Target, a probable molybdenum cofactor guanylyltransferase from Leptospira wolffii: MGSRDITRSIAGLILSGGYSSRMGRDKALLPFGKHHTFLSYTYYKLGRLIPSVFVSIRKDQEKTYSGLYPNYRFVSDEENGWEGPLKGILSLHSILKKEGREASVLVMPVDMPYVYSKTLSELILRFQASGKSVFYKTDEGLEPLCGLYDFSLLSSWQEEENRIEFSPKKRLENSTIECLELSTRERARFRNLNFPQDLKTKG

Starting antibody Fv: VH: EVQLQESGPSLVKPSQTLSLTCSVTGDSVTNYPSSWIRKFPGNKLEYMGYILIDGEIDYHPSLKSRISITRDTSKNQHYLQLSSVTTEDTATYYCANFMGEYWGEGTLVTVSA VL: DIVLTQSPATLSVTPGDSVSLSCRASQSVYNRLHWYQQKSHESPRLLIKYASQSVSGIPSRFSGSGSGTDFTLSINSVETEDFGMYFCQQDTLATPTFGGGTKLEIK

A model of the two together, with the target as the first chain:
Amino acid sequence: MGSRDITRSIAGLILSGGYSSRMGRDKALLPFGKHHTFLSYTYYKLGRLIPSVFVSIRKDQEKTYSGLYPNYRFVSDEENGWEGPLKGILSLHSILKKEGREASVLVMPVDMPYVYSKTLSELILRFQASGKSVFYKTDEGLEPLCGLYDFSLLSSWQEEENRIEFSPKKRLENSTIECLELSTRERARFRNLNFPQDLKTKG
Amino acid sequence: EVQLQESGPSLVKPSQTLSLTCSVTGDSVTNYPSSWIRKFPGNKLEYMGYILIDGEIDYHPSLKSRISITRDTSKNQHYLQLSSVTTEDTATYYCANFMGEYWGEGTLVTVSA
Amino acid sequence: DIVLTQSPATLSVTPGDSVSLSCRASQSVYNRLHWYQQKSHESPRLLIKYASQSVSGIPSRFSGSGSGTDFTLSINSVETEDFGMYFCQQDTLATPTFGGGTKLEIK
């Protein structure tokens, strides 16, 4: 009675290609071992925790990705007034809301295939306890692309008339959320897939 | 053509540690999640634990205090250790990939005084 | 732990019969329910994955259906090589679990 389908109120979203970077898209199809790509391994790990997993793609890639992954559920970018990662996140939120689902969204980037399944499940467990968005704090602050956005928070952002801030990190810093700490072992896996950051590291 | 083969003792005394090896050919142990499953007398199967290709390990909660699964990529093997065995640990032990597409032949281990 | 209950425990049939084997989960496992066959003196063999997806090399007489908590393995026109044990297995949580099995035997 008490626990069965706690994951029905949560949908998973894999950010397979950032709007701002072709490297995110290239990373999704990089091999991970012999039998996986970054995308397929990420999908496998998240799917063990959450039954409804979606992959955020650009509209122009629908045929290619549907051909490669015919059993995956894709969300193409919606022209919705959002930029960057929020575009995909709010697109899924909108789709599920139209389907009558009040689902919170567990977001995961395709380029963190080493993150522990336990690290992801702690987001879910804390969300079930508090009902609020849950994120990990790193040495660089919150990690907005691997965390759980509660339905009410996403709804309030969707209803904004003047959308000025498109940084998920800055928005979360001004929101009521739950913050978790990473153990040393978790931290090593949470960040160890930032590939060459030479000219692109400005943070 | 992935092939898995268990090896180790067929008889272990109570309170000792059971140690089994899974030798893999046809692919690397790092290309598949590796798992150990056992079949008790009476045809009951128990999924004992696994190691993912990213190295994450998890164990059945009832075994967590006495099980260890490890791998050696240079030998292309993975291992099961089960400490403090009792006669209730008598079973056929299999190594397999996580999805159960490839199984070893199994090895019967009897725990008896 | 998610408990998988298989029924019947034993099913006696004549070759040519069509049969259905049941697996019920104590809580939803969505579509992450897999079926295995194990004949005497052999290792388990994956028959059906993700409730209903075919597995390469498995005869088409085997099919799966269901979602959530109720699942069925169907065998159209049982052949003599089909006798043995059948297990369901789920992998939605950290540790997979197996059902208790159904023995398919000749009548």

The site on the target centres on a helix bearing Tyr41, Tyr44, Lys45, Arg48 and Leu49. Around it lie the loop containing Phe32, Lys34 and His35, the stretch from Tyr114 to Leu125, and Arg189. Antibody residues are always marked heavy or light, and all others belong to the target. Numbering is sequential along each chain. All structures and outcomes come from computational prediction rather than measurement. Each mutant is built on, and compared with, the best design so far, called the reference.

## Mutant 1: heavy D54I

Heavy Asp54 in CDR-H2 forms salt bridges with Lys45 and Arg189, hydrogen bonds to Tyr41 and rests against Tyr114. Isoleucine here is predicted to be strongly deleterious. No reliable pose emerges, probably because a hydrocarbon side chain cannot satisfy these charged and polar partners.

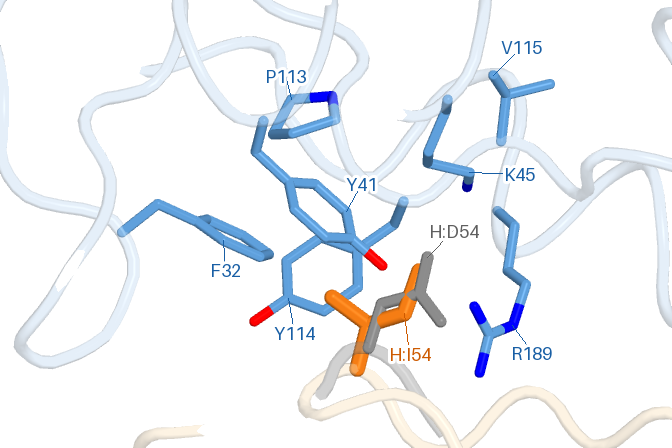
Heavy D54I overlaid on the reference pose near Tyr41, Lys45 and Arg189, with the old side chain gray, the new one orange and target residues blue. Dashes in these pictures mark polar contacts in a single prediction; the text goes by what most predictions agree on, which may be fewer bonds.

## Mutant 2: heavy I53W/E56S, light Y30L

Heavy Ile53 lies against Phe32 and Tyr41, and light Tyr30 against Pro51. Heavy Glu56 pairs with Lys45 and hydrogen bonds to the backbone of Ser117 and Lys118. The modelled interaction gets much weaker, and the antibody cannot be placed with confidence. Lost glutamate bonds or tryptophan's bulk could be responsible, but neither is tested alone.

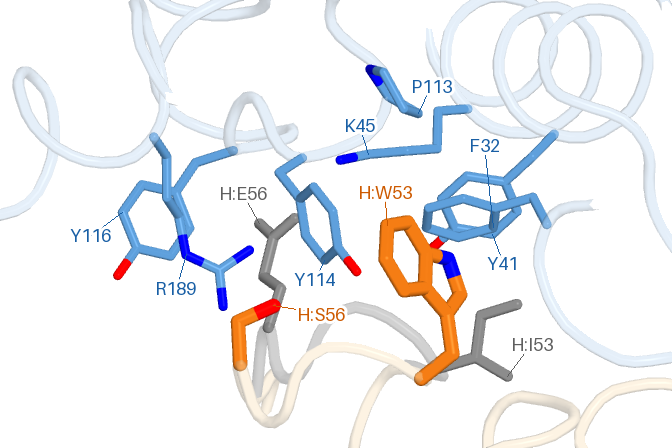
Heavy I53W/E56S overlaid on the reference pose near Phe32, Tyr41, Lys45 and Tyr116.

## Mutant 3: light A94L

In CDR-L3, light Ala94 hydrogen bonds to Arg48 through its backbone. The change is expected to enhance affinity, and this mutant becomes the reference. The leucine only grazes Arg48, while the backbone of heavy Ile57 gains a hydrogen bond to Lys118. These contacts do not clearly explain the gain.

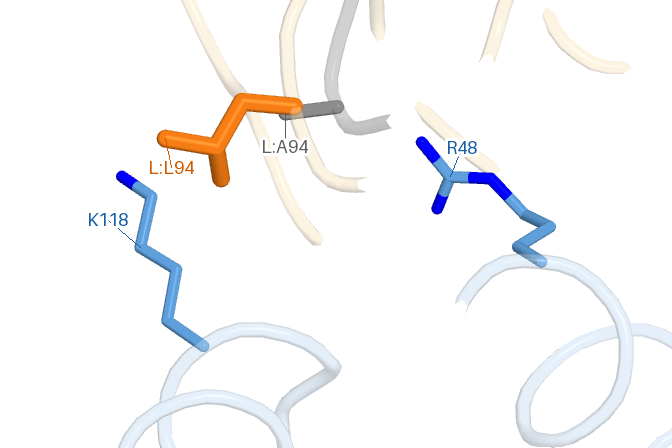
Light A94L with Arg48 and Lys118.

## Mutant 4: heavy G55Y

Heavy Gly55 in CDR-H2 makes only glancing contact with Arg189 and Gly203. With tyrosine, the modelled interaction weakens. The ring finds no substantial partner, and the loop may need glycine's backbone freedom.

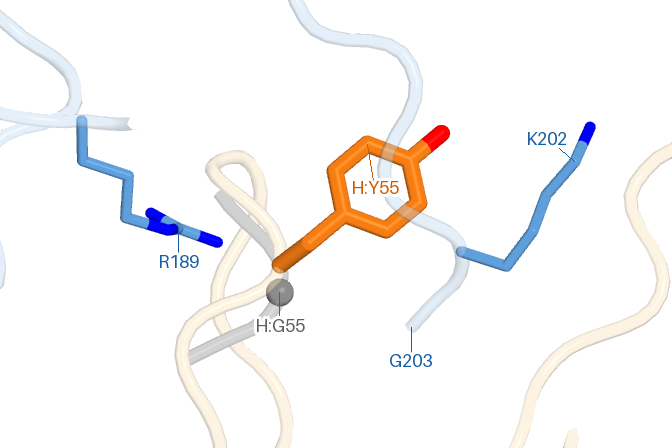
Heavy G55Y with Arg189, Lys202 and Gly203.

## Mutant 5: heavy I53L/D58G, light Y30F

In the reference, heavy Ile53 contacts Phe32 and Tyr41, heavy Asp58 pairs with Lys118, and light Tyr30 touches Pro51 and hydrogen bonds to Thr7. The combination is predicted to be deleterious. Leucine keeps both aromatic neighbours and phenylalanine keeps Pro51, but the Lys118 salt bridge and Thr7 bond disappear. Either loss may contribute.

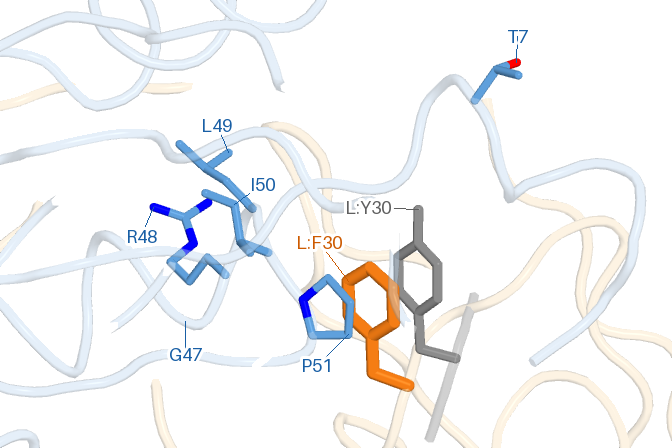
Light Y30F with Thr7, Arg48 and Pro51.

## Mutant 6: heavy Y50L

Heavy Tyr50 in CDR-H2 hydrogen bonds to Arg48. Leucine is expected to reduce affinity sharply. It still touches Arg48, but the pose shifts and heavy Asp58 swaps its Lys118 salt bridge for one with Arg48. The tyrosine hydroxyl may help hold that arginine in place.

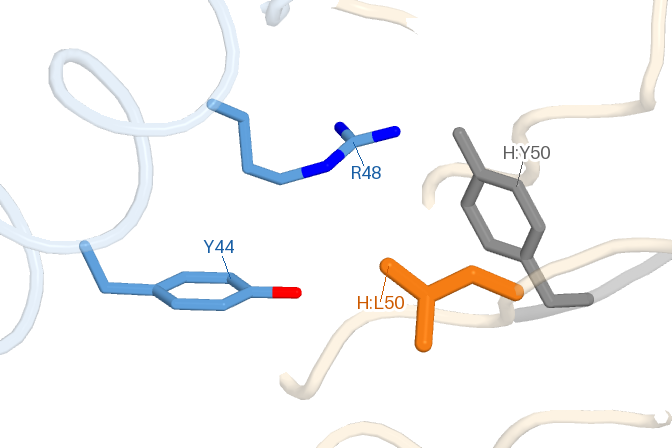
Heavy Y50L with Tyr44 and Arg48.

## Mutant 7: heavy I53K/D54N, light R32K

Heavy Ile53 and heavy Asp54 sit against Phe32 and Tyr41, the acid also bridging Lys45 and Arg189. Light Arg32 lies along Arg48 and bonds to the Gly47 backbone. The modelled interaction gets weaker. The antibody adopts a different pose, with the new heavy residues at Gln128 and light Lys32 beside Arg126. Removing an acid and adding a lysine plausibly makes CDR-H2 a poor match for its original, positively charged patch.

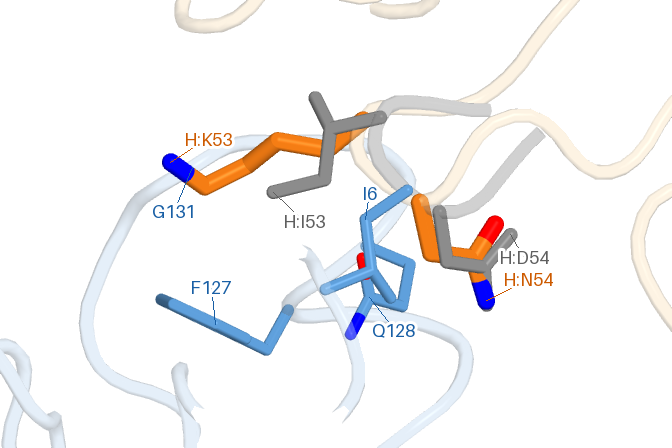
Heavy I53K/D54N near Ile6, Phe127 and Gln128, with the reference overlaid on the new pose.

## Mutant 8: heavy D27N

Heavy Asp27 in CDR-H1 hydrogen bonds to His35. Its neutral counterpart is predicted to be deleterious. Asparagine scarcely reaches His35, suggesting that the carboxylate is a better partner for the Lys34–His35 loop.

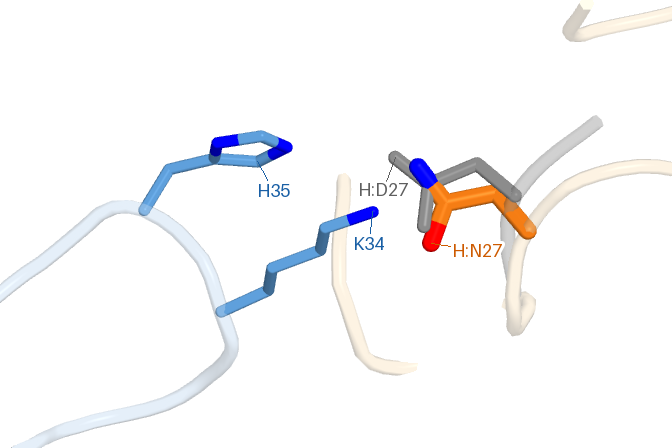
Heavy D27N with Lys34 and His35.

## Mutant 9: heavy Y50W

A larger aromatic replaces heavy Tyr50, the hydrogen-bond partner of Arg48. Predicted affinity falls steeply. Tryptophan lies against Arg48 without making that bond, and heavy Asn31 loses its bond to the Lys34 backbone. An aromatic ring alone seems insufficient here.

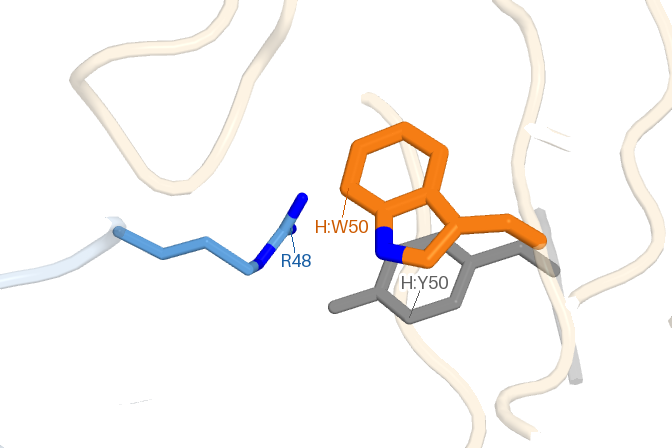
Heavy Y50W with Arg48.

## Mutant 10: heavy L52E, light T92F/L93F

Heavy Leu52 only skims Tyr44, Arg48 and their neighbours, and light Thr92 just reaches Arg48. Light Leu93 touches Leu49 and bonds to Arg48 through its backbone. The modelled interaction gets stronger, and all three changes carry forward.

Heavy Glu52 forms a salt bridge with Arg48 and a hydrogen bond with Tyr44. Light Phe92 covers Arg48 and Leu49, while light Phe93 spans Leu49, Ser121, Ile124 and Leu125. Both charge pairing and burial of hydrophobic surface could help, though their shares cannot be separated.

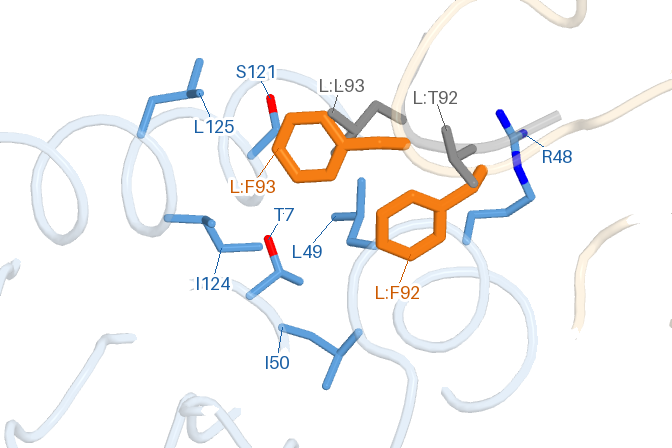
Light T92F/L93F with Arg48, Leu49, Ser121, Ile124 and Leu125.

## Mutant 11: heavy D54E

This change lengthens heavy Asp54, which engages Tyr41, Lys45, Tyr114 and Arg189. It is predicted to be neutral, so the reference keeps aspartate. Glutamate loses the Arg189 bonds, retains the other partners and adds contact with Tyr116. An acid that reaches Lys45 and Tyr41 may matter more than its exact length.

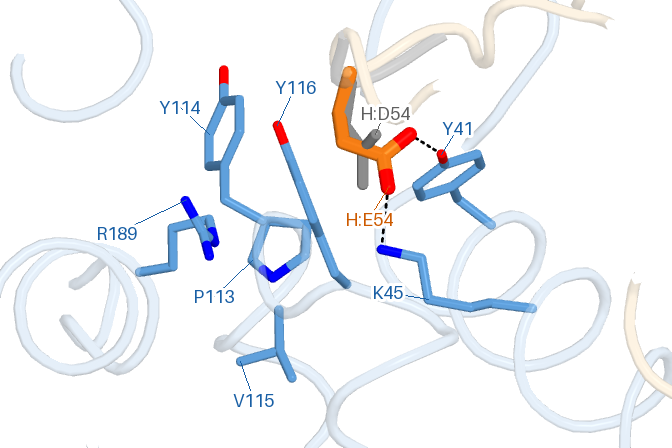
Heavy D54E with Tyr41, Lys45, Tyr114, Tyr116 and Arg189.

## Mutant 12: heavy N31D/D58Q

Heavy Asn31 rests on Lys34 and His35 and bonds to the Lys34 backbone, while heavy Asp58 pairs with Lys118. Together the changes are predicted to be beneficial, and both enter the reference. Heavy Asp31 stays against the loop without the hydrogen bond, and heavy Gln58 hardly contacts Lys118. Heavy Asp27 trades its His35 bond for a salt bridge with Lys34, and light Leu94 gains contact with Ser121. More negative charge near Lys34 may help, but neither change is isolated.

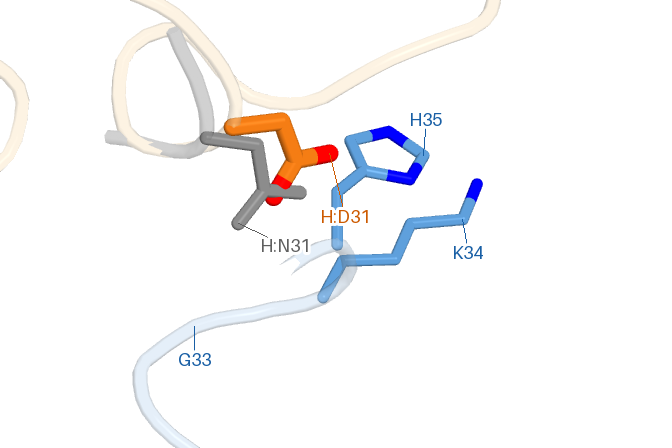
Heavy N31D with Gly33, Lys34 and His35.

## Mutant 13: light Q27Y/F92E

Light Gln27 in CDR-L1 has no consistent target contact, whereas light Phe92 sits on Leu49. This pair of changes is expected to reduce affinity. The tyrosine reaches Gly2, but the glutamate only brushes Arg48 and Leu49. Losing hydrophobic cover over Leu49 is a plausible cause.

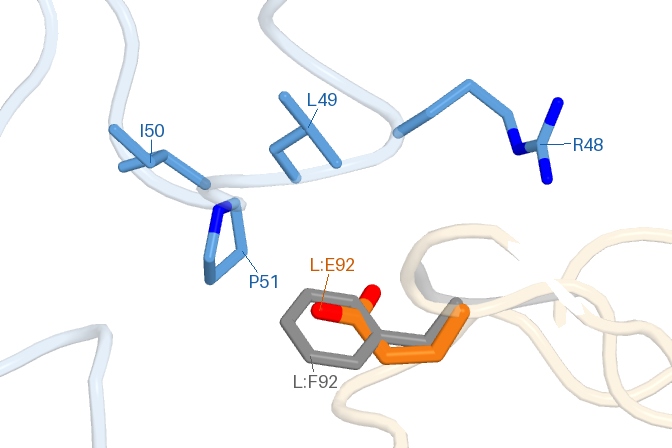
Light F92E with Arg48, Leu49, Ile50 and Pro51.

## Mutant 14: heavy D31H, light Y30R/L94F

Heavy Asp31 contacts Lys34 and His35, light Tyr30 contacts Pro51, and light Leu94 now nestles among Leu49, Ser117, Lys118 and Ser121. The modelled interaction becomes far weaker. The histidine bonds to Lys34 backbone to backbone, the arginine keeps Pro51, and the phenylalanine meets Arg48, Leu49 and Ser117. However, the pose shifts and heavy Asp54 loses its bonds to Arg189. Extra bulk at light 94 might drive the shift, as might either accompanying change.

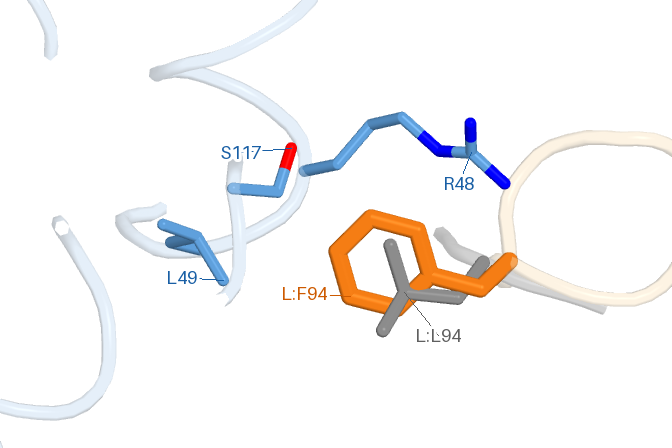
Light L94F near Arg48, Leu49 and Ser117, with the reference overlaid on the new pose.

## Mutant 15: heavy G26R/Y50S

Heavy Gly26 makes no lasting target contact, and heavy Tyr50 still hydrogen bonds to Arg48. The mutant is predicted to be deleterious. Neither new residue engages the target steadily, and heavy Glu52 and light Leu94 lose some packing. The missing tyrosine bond is again a likely factor.

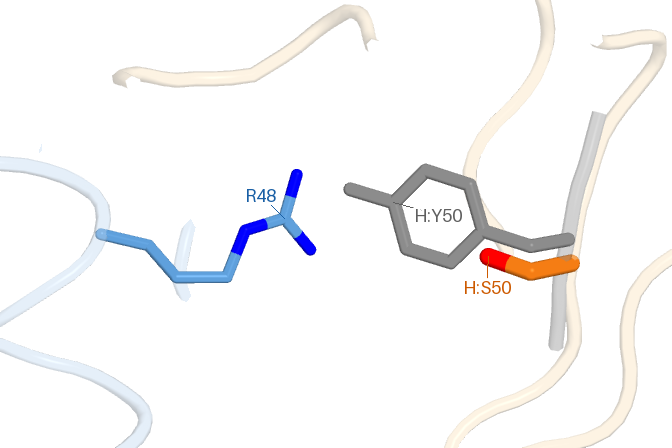
Heavy Y50S with Arg48.

## The resulting design

Mutant 12 is the best design overall, carrying heavy N31D/L52E/D58Q and light T92F/L93F/A94L. Its interface is confidently predicted, and its modelled interaction is much stronger than that of the starting Fv.

Final sequence: VH: EVQLQESGPSLVKPSQTLSLTCSVTGDSVTDYPSSWIRKFPGNKLEYMGYIEIDGEIQYHPSLKSRISITRDTSKNQHYLQLSSVTTEDTATYYCANFMGEYWGEGTLVTVSA VL: DIVLTQSPATLSVTPGDSVSLSCRASQSVYNRLHWYQQKSHESPRLLIKYASQSVSGIPSRFSGSGSGTDFTLSINSVETEDFGMYFCQQDFFLTPTFGGGTKLEIK

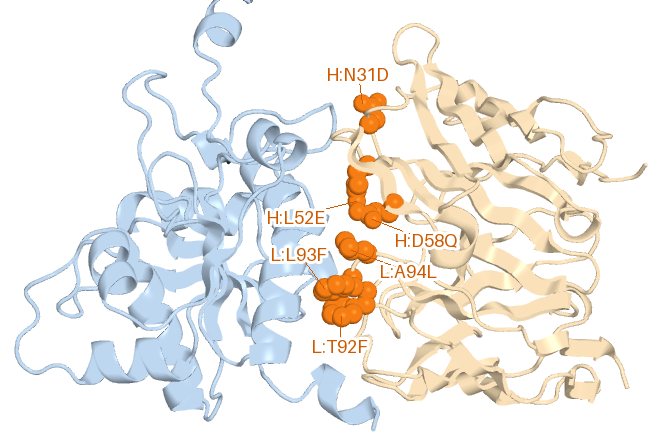
The final complex, with the target pale blue, the antibody pale orange and side chains that differ from the start as orange spheres.

## What the predictions favor

The predictions favor an acidic CDR-H2 facing the target's basic residues: glutamate at heavy 52 for Arg48 and Tyr44, either acid at heavy 54 for Lys45 and Tyr41, and glutamate at heavy 56 for the Ser117–Lys118 backbone. The same loop retains heavy Tyr50 to hydrogen bond with Arg48, heavy Ile53 against Phe32 and Tyr41, and heavy Gly55. In CDR-H1, aspartates at heavy 27 and 31 suit the Lys34 loop. In CDR-L3, hydrophobic light Phe92, light Phe93 and light Leu94 cover Leu49 and the helix from Ser117 to Leu125.

Single changes support the choices at heavy 27, 50, 54 and 55 and light 94, while the rest depend on combined changes and modelled contacts. The predictions argue against replacing heavy Tyr50, removing the charge at heavy 27 or 54, or putting a bulky residue at heavy 55. More tentatively, they also disfavor positive charge in CDR-H2 and a charged side chain over Leu49.